Side-chain requirements of a nanobody directed at a thioesterase domain-containing protein

The starting design is a nanobody (VHH) that sits across a strand, nearby helices and the N-terminal loop of its target, a thioesterase domain-containing protein. All structures and binding outcomes here are computed predictions, and none has been measured.

Target sequence: MVSGKILKDTLMETLGIEIVELEEDRVVATMPVMGATRQPFGRLHGGASVALAETVASVGTYNLIDRDHQQAVGLEINANHLRGISEGLVRAVAVPLHKGRRTMVWDIKISDDEERLICVSRCTVAIIDLK

Starting nanobody: EVQLVESGGGLVQPGGSLTLSCAASGSRKTPLYMAWYRQAPGKKRELVAEISFFGGTDYMDSVKGRFTISRDNAKNSVYLQMNSLRAEDTAVYYCAADLVYGRIRRYDHWGQGTLVTVSS

Residues are numbered sequentially along each chain, without an antibody scheme. In CDR1, Arg28 forms a salt bridge with target Glu23, and Thr30 pairs its backbone with that of target Leu22. CDR2 lays Phe53 and Phe54 on a largely hydrophobic surface around target Val59. From CDR3, Tyr101 covers the target strand from Val20 to Leu22, Arg103 pairs with target Glu18, and Arg105 reaches target Gly4. Each step edits the best nanobody so far, called the reference, and is compared with it.

Step 1. With p.Arg28His in CDR1, the modelled interaction gets weaker. Histidine still rests against target Glu23 but, being shorter and mostly neutral, does not reproduce the salt bridge. Binder Tyr101 also loses its hydrogen bond to the backbone of target Leu22, and binder Arg105 leaves target Gly4. The missing charge pair is a likely cause, and Arg28 stays.

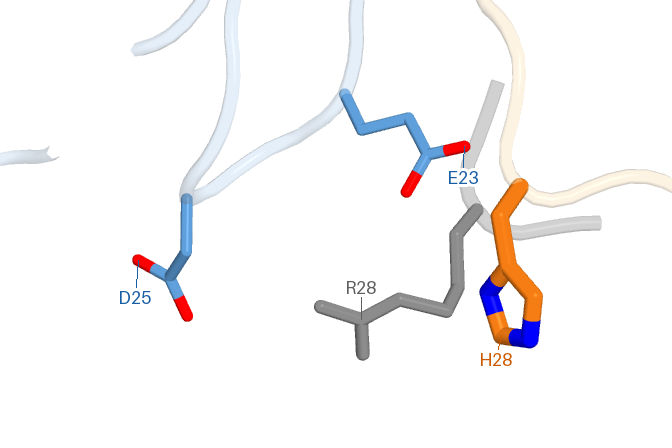
The edit p.Arg28His beside target Glu23 and Asp25, with the old side chain in gray, the new one in orange and target residues in blue. Here and below, any dashes link polar atoms that lie close in one sampled model; the text goes by what most predictions agree on, which may be fewer bonds.

Step 2. The CDR2 edit p.Phe54Val is expected to reduce affinity sharply. Phenylalanine lies against target Leu7 and Val59, whereas the valine variant cannot be placed reliably on the target. Valine is also hydrophobic, so the site probably needs the reach or broad face of the ring.

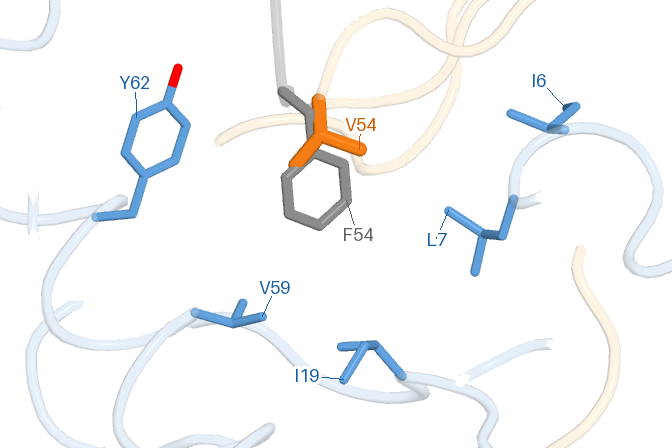
The site of p.Phe54Val, with target Ile6, Leu7, Ile19, Val59 and Tyr62.

Step 3. At the adjacent CDR2 position, p.Phe53Ile makes the modelled interaction far weaker. The original ring touches target Leu22, Val59, Tyr62, Asn63 and Arg67, spanning strand, helix and loop. No dependable binding arrangement emerges with isoleucine, whose branched shape presumably cannot cover the same surface.

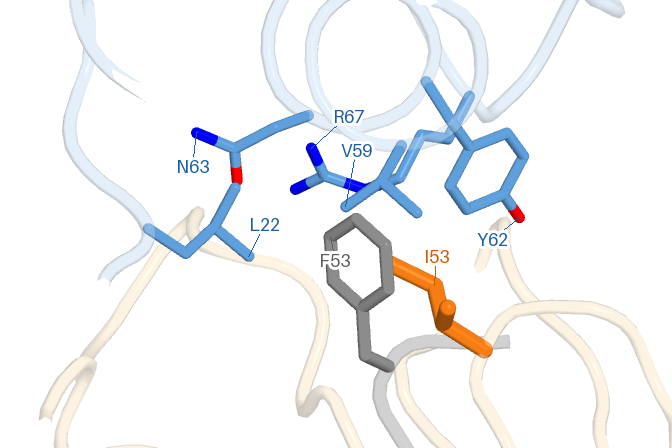
Target Leu22, Val59, Tyr62, Asn63 and Arg67 around p.Phe53Ile.

Step 4. Introducing p.Thr30Trp into CDR1 greatly reduces predicted affinity. Besides its backbone hydrogen bond with target Leu22, threonine fits against that residue and target Asn63, to which it also hydrogen-bonds. The variant's placement is uncertain, but a bulky indole plausibly prevents the two backbones from approaching so closely.

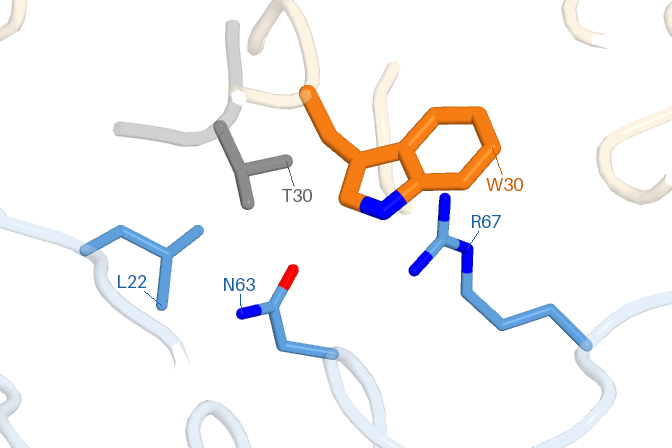
The edit p.Thr30Trp next to target Leu22, Asn63 and Arg67.

Step 5. Also in CDR1, p.Leu32Ser is expected to reduce affinity. Leucine only grazes target Ile19 and Leu22, yet with serine the complex is no longer well defined. Such light contact hardly explains the loss; leucine may shelter the hydrophobic patch or support the shape of its own loop.

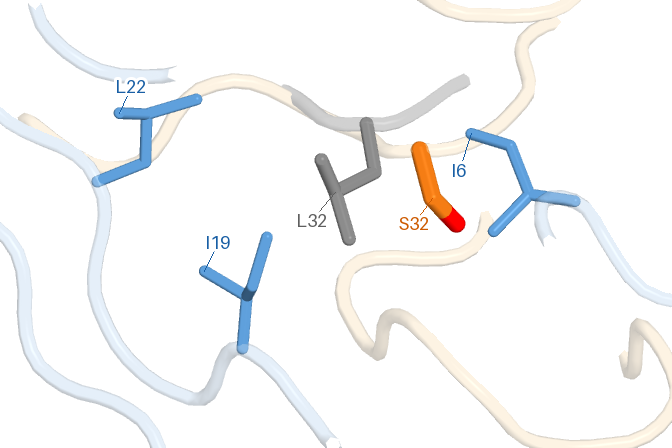
A view of p.Leu32Ser with target Ile6, Ile19 and Leu22.

Step 6. With p.Phe53Gln, the modelled interaction gets much weaker. The edit removes the CDR2 ring lodged between target Leu22 and the helix bearing target Tyr62, and no reliable placement remains. A flexible, polar amide is probably a poor substitute, because burying it costs hydrogen bonds to water.

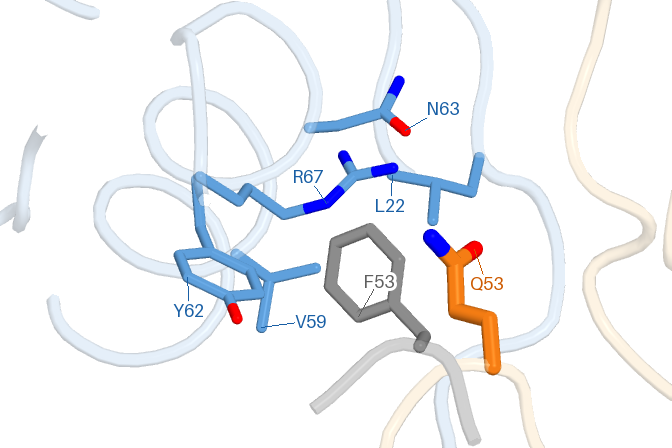
The edit p.Phe53Gln among target Leu22, Val59, Tyr62, Asn63 and Arg67.

Step 7. The edit p.Phe54Asn brings a large fall in predicted affinity. The variant's contacts cannot be assigned with confidence, but a short amide offers little to target Leu7 and Val59, the nonpolar partners of this CDR2 phenylalanine. Together with the valine result, this suggests a need for substantial hydrophobic bulk.

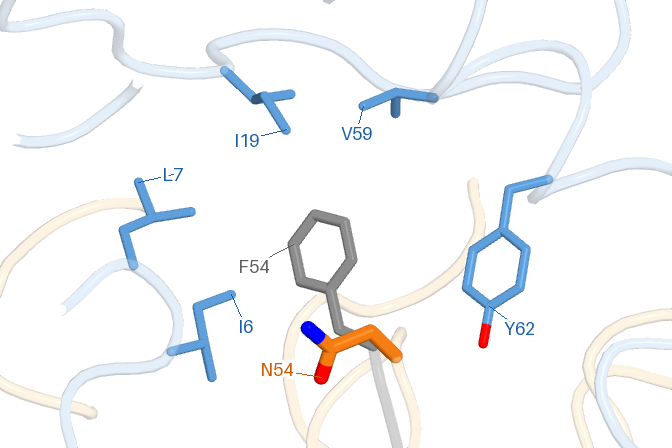
The p.Phe54Asn variant laid onto the earlier design's pose, with target Ile6, Leu7, Ile19, Val59 and Tyr62.

Step 8. In CDR3, p.Arg105Phe leaves the modelled interaction about the same. Arginine's hydrogen bond to the backbone of target Gly4 disappears, and phenylalanine finds no lasting partner. Binder Tyr33 gains contact with target Gly4 and Leu7, and binder Leu47 with target Ser3. These gains may offset the losses, which include the hydrogen bond from binder Tyr101 to target Leu22 and the packing of binder Arg103 against target Glu18. The edit is not kept.

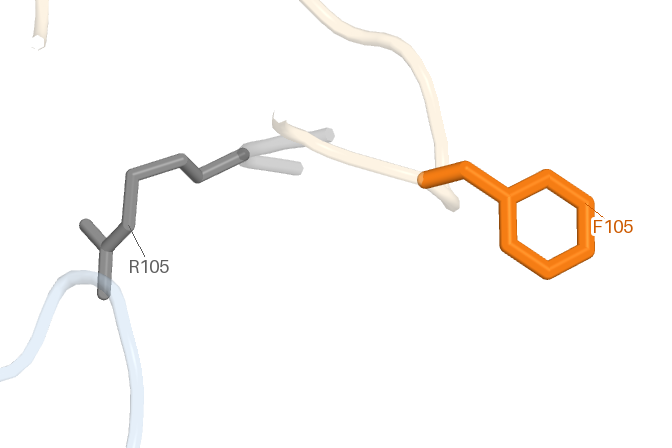
The site of p.Arg105Phe, with the old binder laid onto the new pose.

Step 9. The CDR3 pair p.Tyr101Trp + p.Arg105Val is expected to reduce affinity severely. In the reference, tyrosine lies along target Val20, Glu21 and Leu22, and arginine bonds to target Gly4; the variant has no trustworthy orientation. Tryptophan may fit the strand poorly, or valine may alter the loop, but their effects cannot be separated.

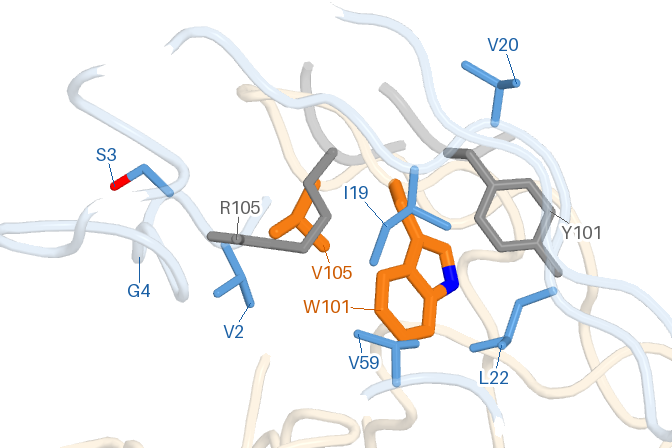
The p.Tyr101Trp + p.Arg105Val variant laid onto the earlier design's pose, with target residues including Gly4, Ile19, Val20 and Leu22.

Step 10. Back in CDR1, p.Thr30Met makes the modelled interaction far weaker. Threonine's close fit against target Leu22 and Asn63 gives way to an uncertain complex. Methionine is more flexible than tryptophan, but both exceed threonine in size and lack its hydroxyl, suggesting that the site prefers a small hydrogen-bonding residue.

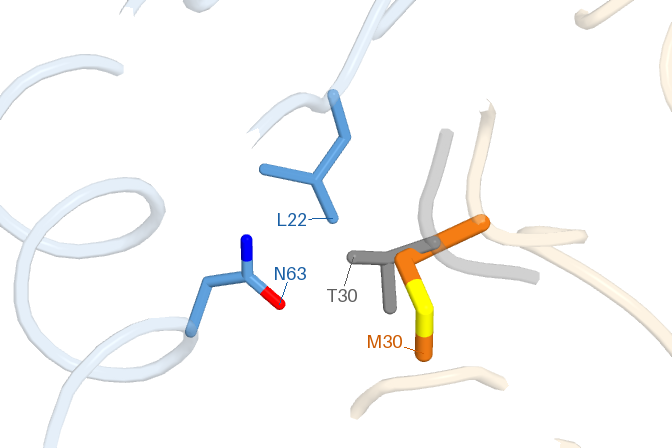
Target Leu22 and Asn63 beside p.Thr30Met.

Step 11. With p.Phe53Tyr in CDR2, predicted affinity drops steeply. Only a hydroxyl is added to the ring that contacts target Leu22, Val59, Tyr62, Asn63 and Arg67, yet the nanobody no longer docks convincingly. The site may lack room or a bonding partner for that group. Given the isoleucine and glutamine results, it appears to select for both shape and nonpolar character.

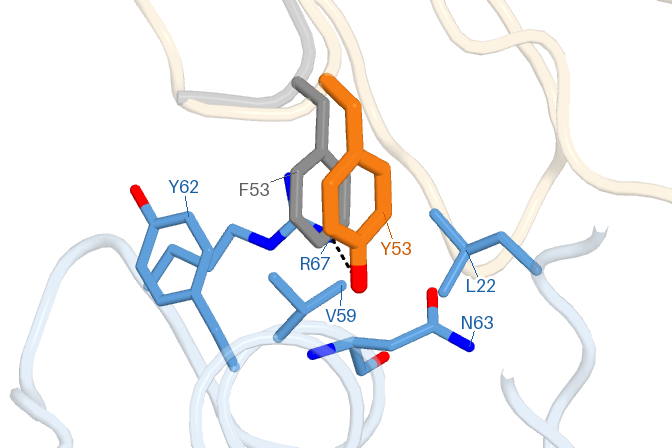
The edit p.Phe53Tyr with target Leu22, Val59, Tyr62, Asn63 and Arg67.

Step 12. The CDR1 edit p.Lys29Ser is expected to enhance affinity, and this variant becomes the reference. Lysine leans on target Glu23, whereas serine only brushes target Glu21, Leu22 and Glu23. The nanobody shifts, bringing its Leu32 onto target Leu22, Val100 onto target Val20 and Tyr101 onto target Met12. Binder Tyr101 gives up target Val20 and its hydrogen bond to target Leu22, and binder Phe54 leaves target Leu7. The smaller side chain probably helps by permitting this new seating.

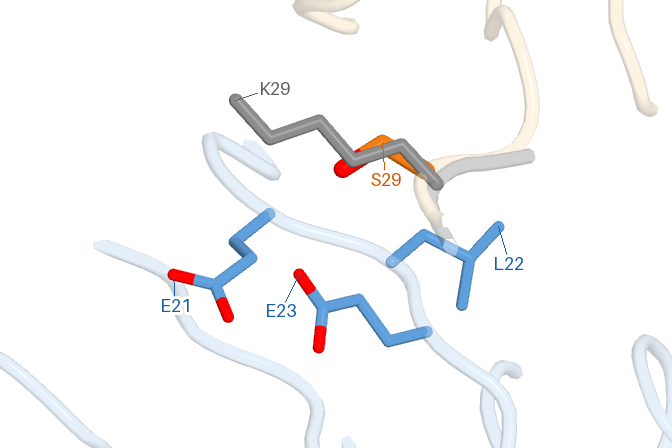
The site of p.Lys29Ser, with target Glu21, Leu22 and Glu23.

Step 13. Combining p.Val100Met + p.Tyr101Phe in CDR3 weakens the modelled interaction. Valine contacts target Val20, but methionine holds no steady contact. Tyrosine sits against target Leu7, Met12 and Ile19 and shares a backbone hydrogen bond with the last; phenylalanine instead lies on target Val20 and Glu21. Binder Leu32 gains target Ile19, apparently too little to compensate. Either edit could be responsible, and neither is retained.

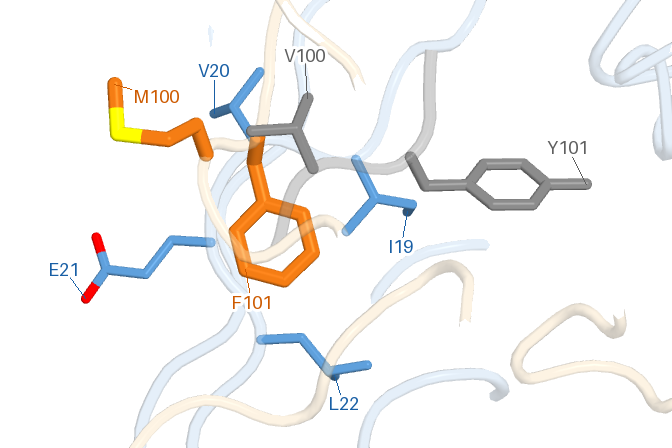
The edits p.Val100Met + p.Tyr101Phe near target Ile19, Val20, Glu21 and Leu22, with the old binder laid onto the new pose.

Step 14. The pair p.Phe53Ile + p.Arg103Gln, in CDR2 and CDR3, is expected to reduce affinity greatly. In the reference, the ring touches target Leu22, Tyr62, Asn63 and Arg67, while arginine now hydrogen-bonds to the backbone of target Glu13. The variant cannot be positioned reliably. Isoleucine alone has a similar effect in step 3 and may suffice here, leaving the role of glutamine unknown.

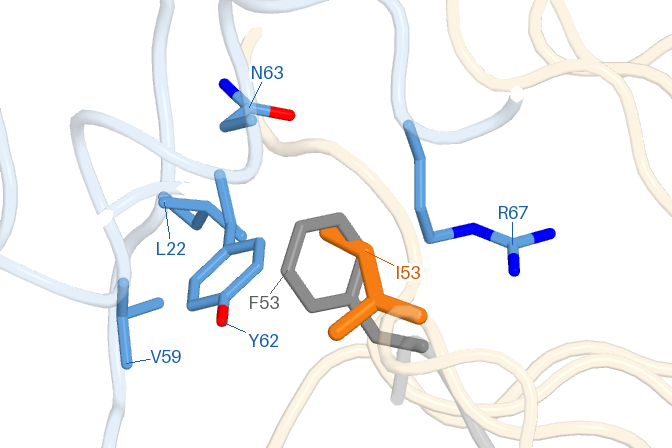
The p.Phe53Ile edit with target Leu22, Val59, Tyr62, Asn63 and Arg67.

Step 15. When p.Arg105Phe is applied to the current reference, the modelled interaction gets weaker. This CDR3 arginine now merely skims the target from Ser3 to Leu7, and phenylalanine again finds no stable contact. Binder Leu47 and Glu50 gain contacts with target Ser3, so the contacts do not explain the decline. The contrast with step 8 suggests that an edit's effect depends on how the nanobody is seated. Arg105 stays.

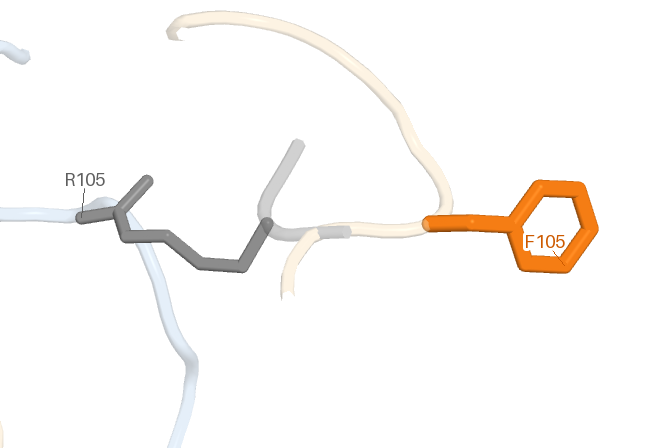
A view of p.Arg105Phe, with the old binder superimposed on the new pose.

Step 16. With p.Gly102Ser + p.Arg106Ser in CDR3, the modelled interaction gets stronger, and both edits enter the reference. Glycine has only marginal contact with target Leu7 and Glu18, whereas Ser102 settles against that glutamate. Position 106 has no lasting target contact before or after. Binder Arg28 gains a salt bridge to target Asp25 and binder Leu32 reaches target Ile19, although binder Phe54 loses target Tyr62 and binder Asp72 nears the like-charged target Asp68. Ser102 may help by adding contact and restraining the loop, but neither edit is tested alone.

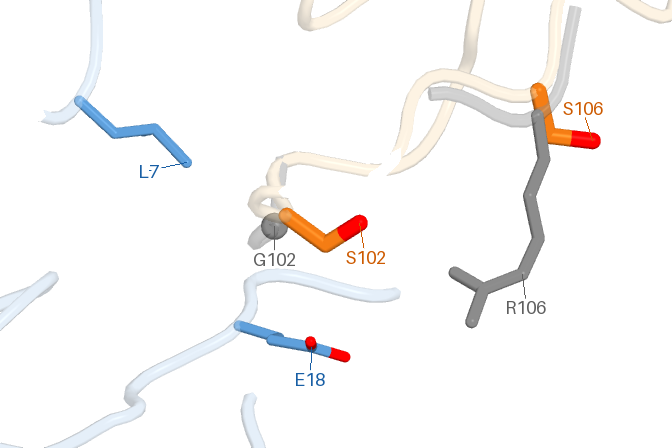
The edits p.Gly102Ser + p.Arg106Ser, with target Leu7 and Glu18.

Step 17. The CDR3 edit p.Ile104Glu is expected to reduce affinity sharply and is discarded. Isoleucine has no consistent target contact, and glutamate only just reaches target Lys5. Elsewhere the changes are mixed: binder Phe53 loses target Arg67, but binder Phe54 and Tyr101 gain packing and like-charged pairs separate. These contacts do not account for so large a loss; the new charge may disturb the loop itself.

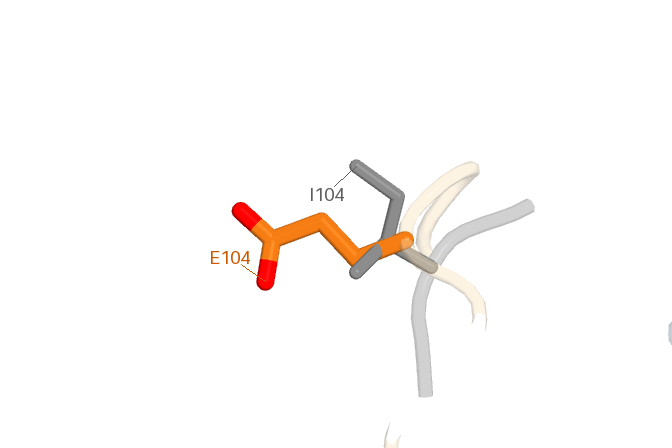
A close-up of p.Ile104Glu.

Step 18. Near the end of CDR3, p.Asp108Pro is expected to enhance affinity and is carried forward. Neither residue makes sustained contact with the target. However, binder Thr57 in CDR2 gains backbone hydrogen bonds with target Gly4 and Ile6, while binder Leu47, Tyr101 and Arg105 lose contact with target Met1, Leu7 and Ser3, respectively. Proline removes a charge and restricts the backbone, so the benefit is probably indirect.

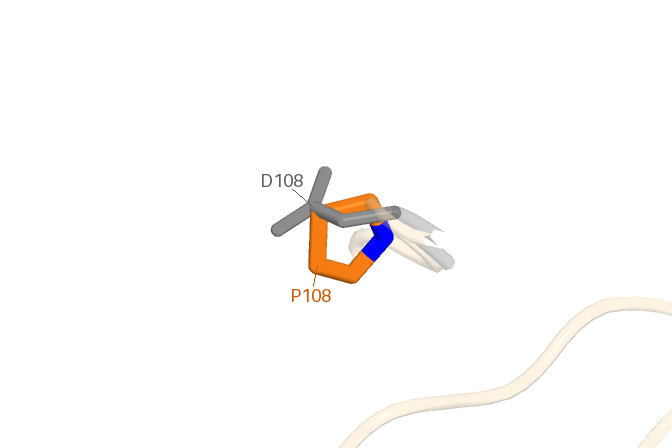
A close-up of p.Asp108Pro.

The best design overall carries p.Lys29Ser + p.Gly102Ser + p.Arg106Ser + p.Asp108Pro. Its modelled interaction is far stronger than that of the starting design, and its interface is predicted with confidence.

Final nanobody: EVQLVESGGGLVQPGGSLTLSCAASGSRSTPLYMAWYRQAPGKKRELVAEISFFGGTDYMDSVKGRFTISRDNAKNSVYLQMNSLRAEDTAVYYCAADLVYSRIRSYPHWGQGTLVTVSS

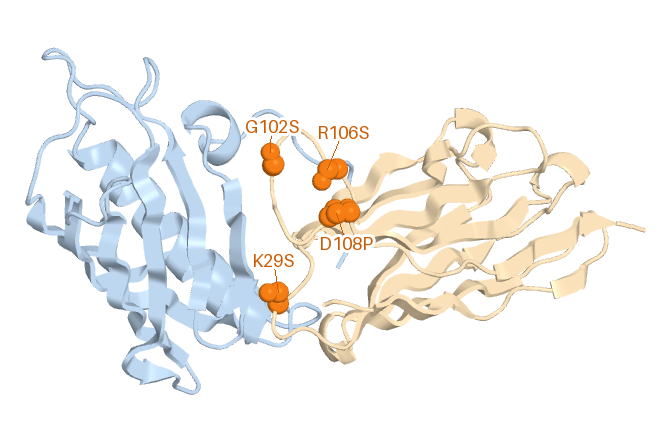
The whole final complex, with the target in pale blue, the binder in pale orange and side chains that differ from the start as orange spheres.

Against this target, the predictions favor a binder anchored by Phe53 and Phe54 on the surface formed by target Leu22, Val59 and Tyr62. In CDR1, they favor a small, hydrogen-bonding Thr30 beside target Leu22 and Asn63, a hydrophobic Leu32 over target Ile19 and Leu22, a positive Arg28 at target Glu23, and serine over lysine at position 29. The preferred CDR3 places nonpolar Val100 on target Val20 and aromatic Tyr101 on target Met12 and Ile19, with Ser102 hydrogen-bonded to target Glu18 and Arg103 forming a salt bridge with target Glu13. Binder Pro108 is favored too, accompanied by backbone pairing between binder Thr57 and the target's N-terminal loop.

The predictions disfavor smaller or polar replacements for either phenylalanine, even tyrosine at binder position 53, as well as bulky residues at 30, serine at 32 and histidine at 28. They also disfavor glutamate in place of binder Ile104, a position that appears to matter despite making no steady contact with the target.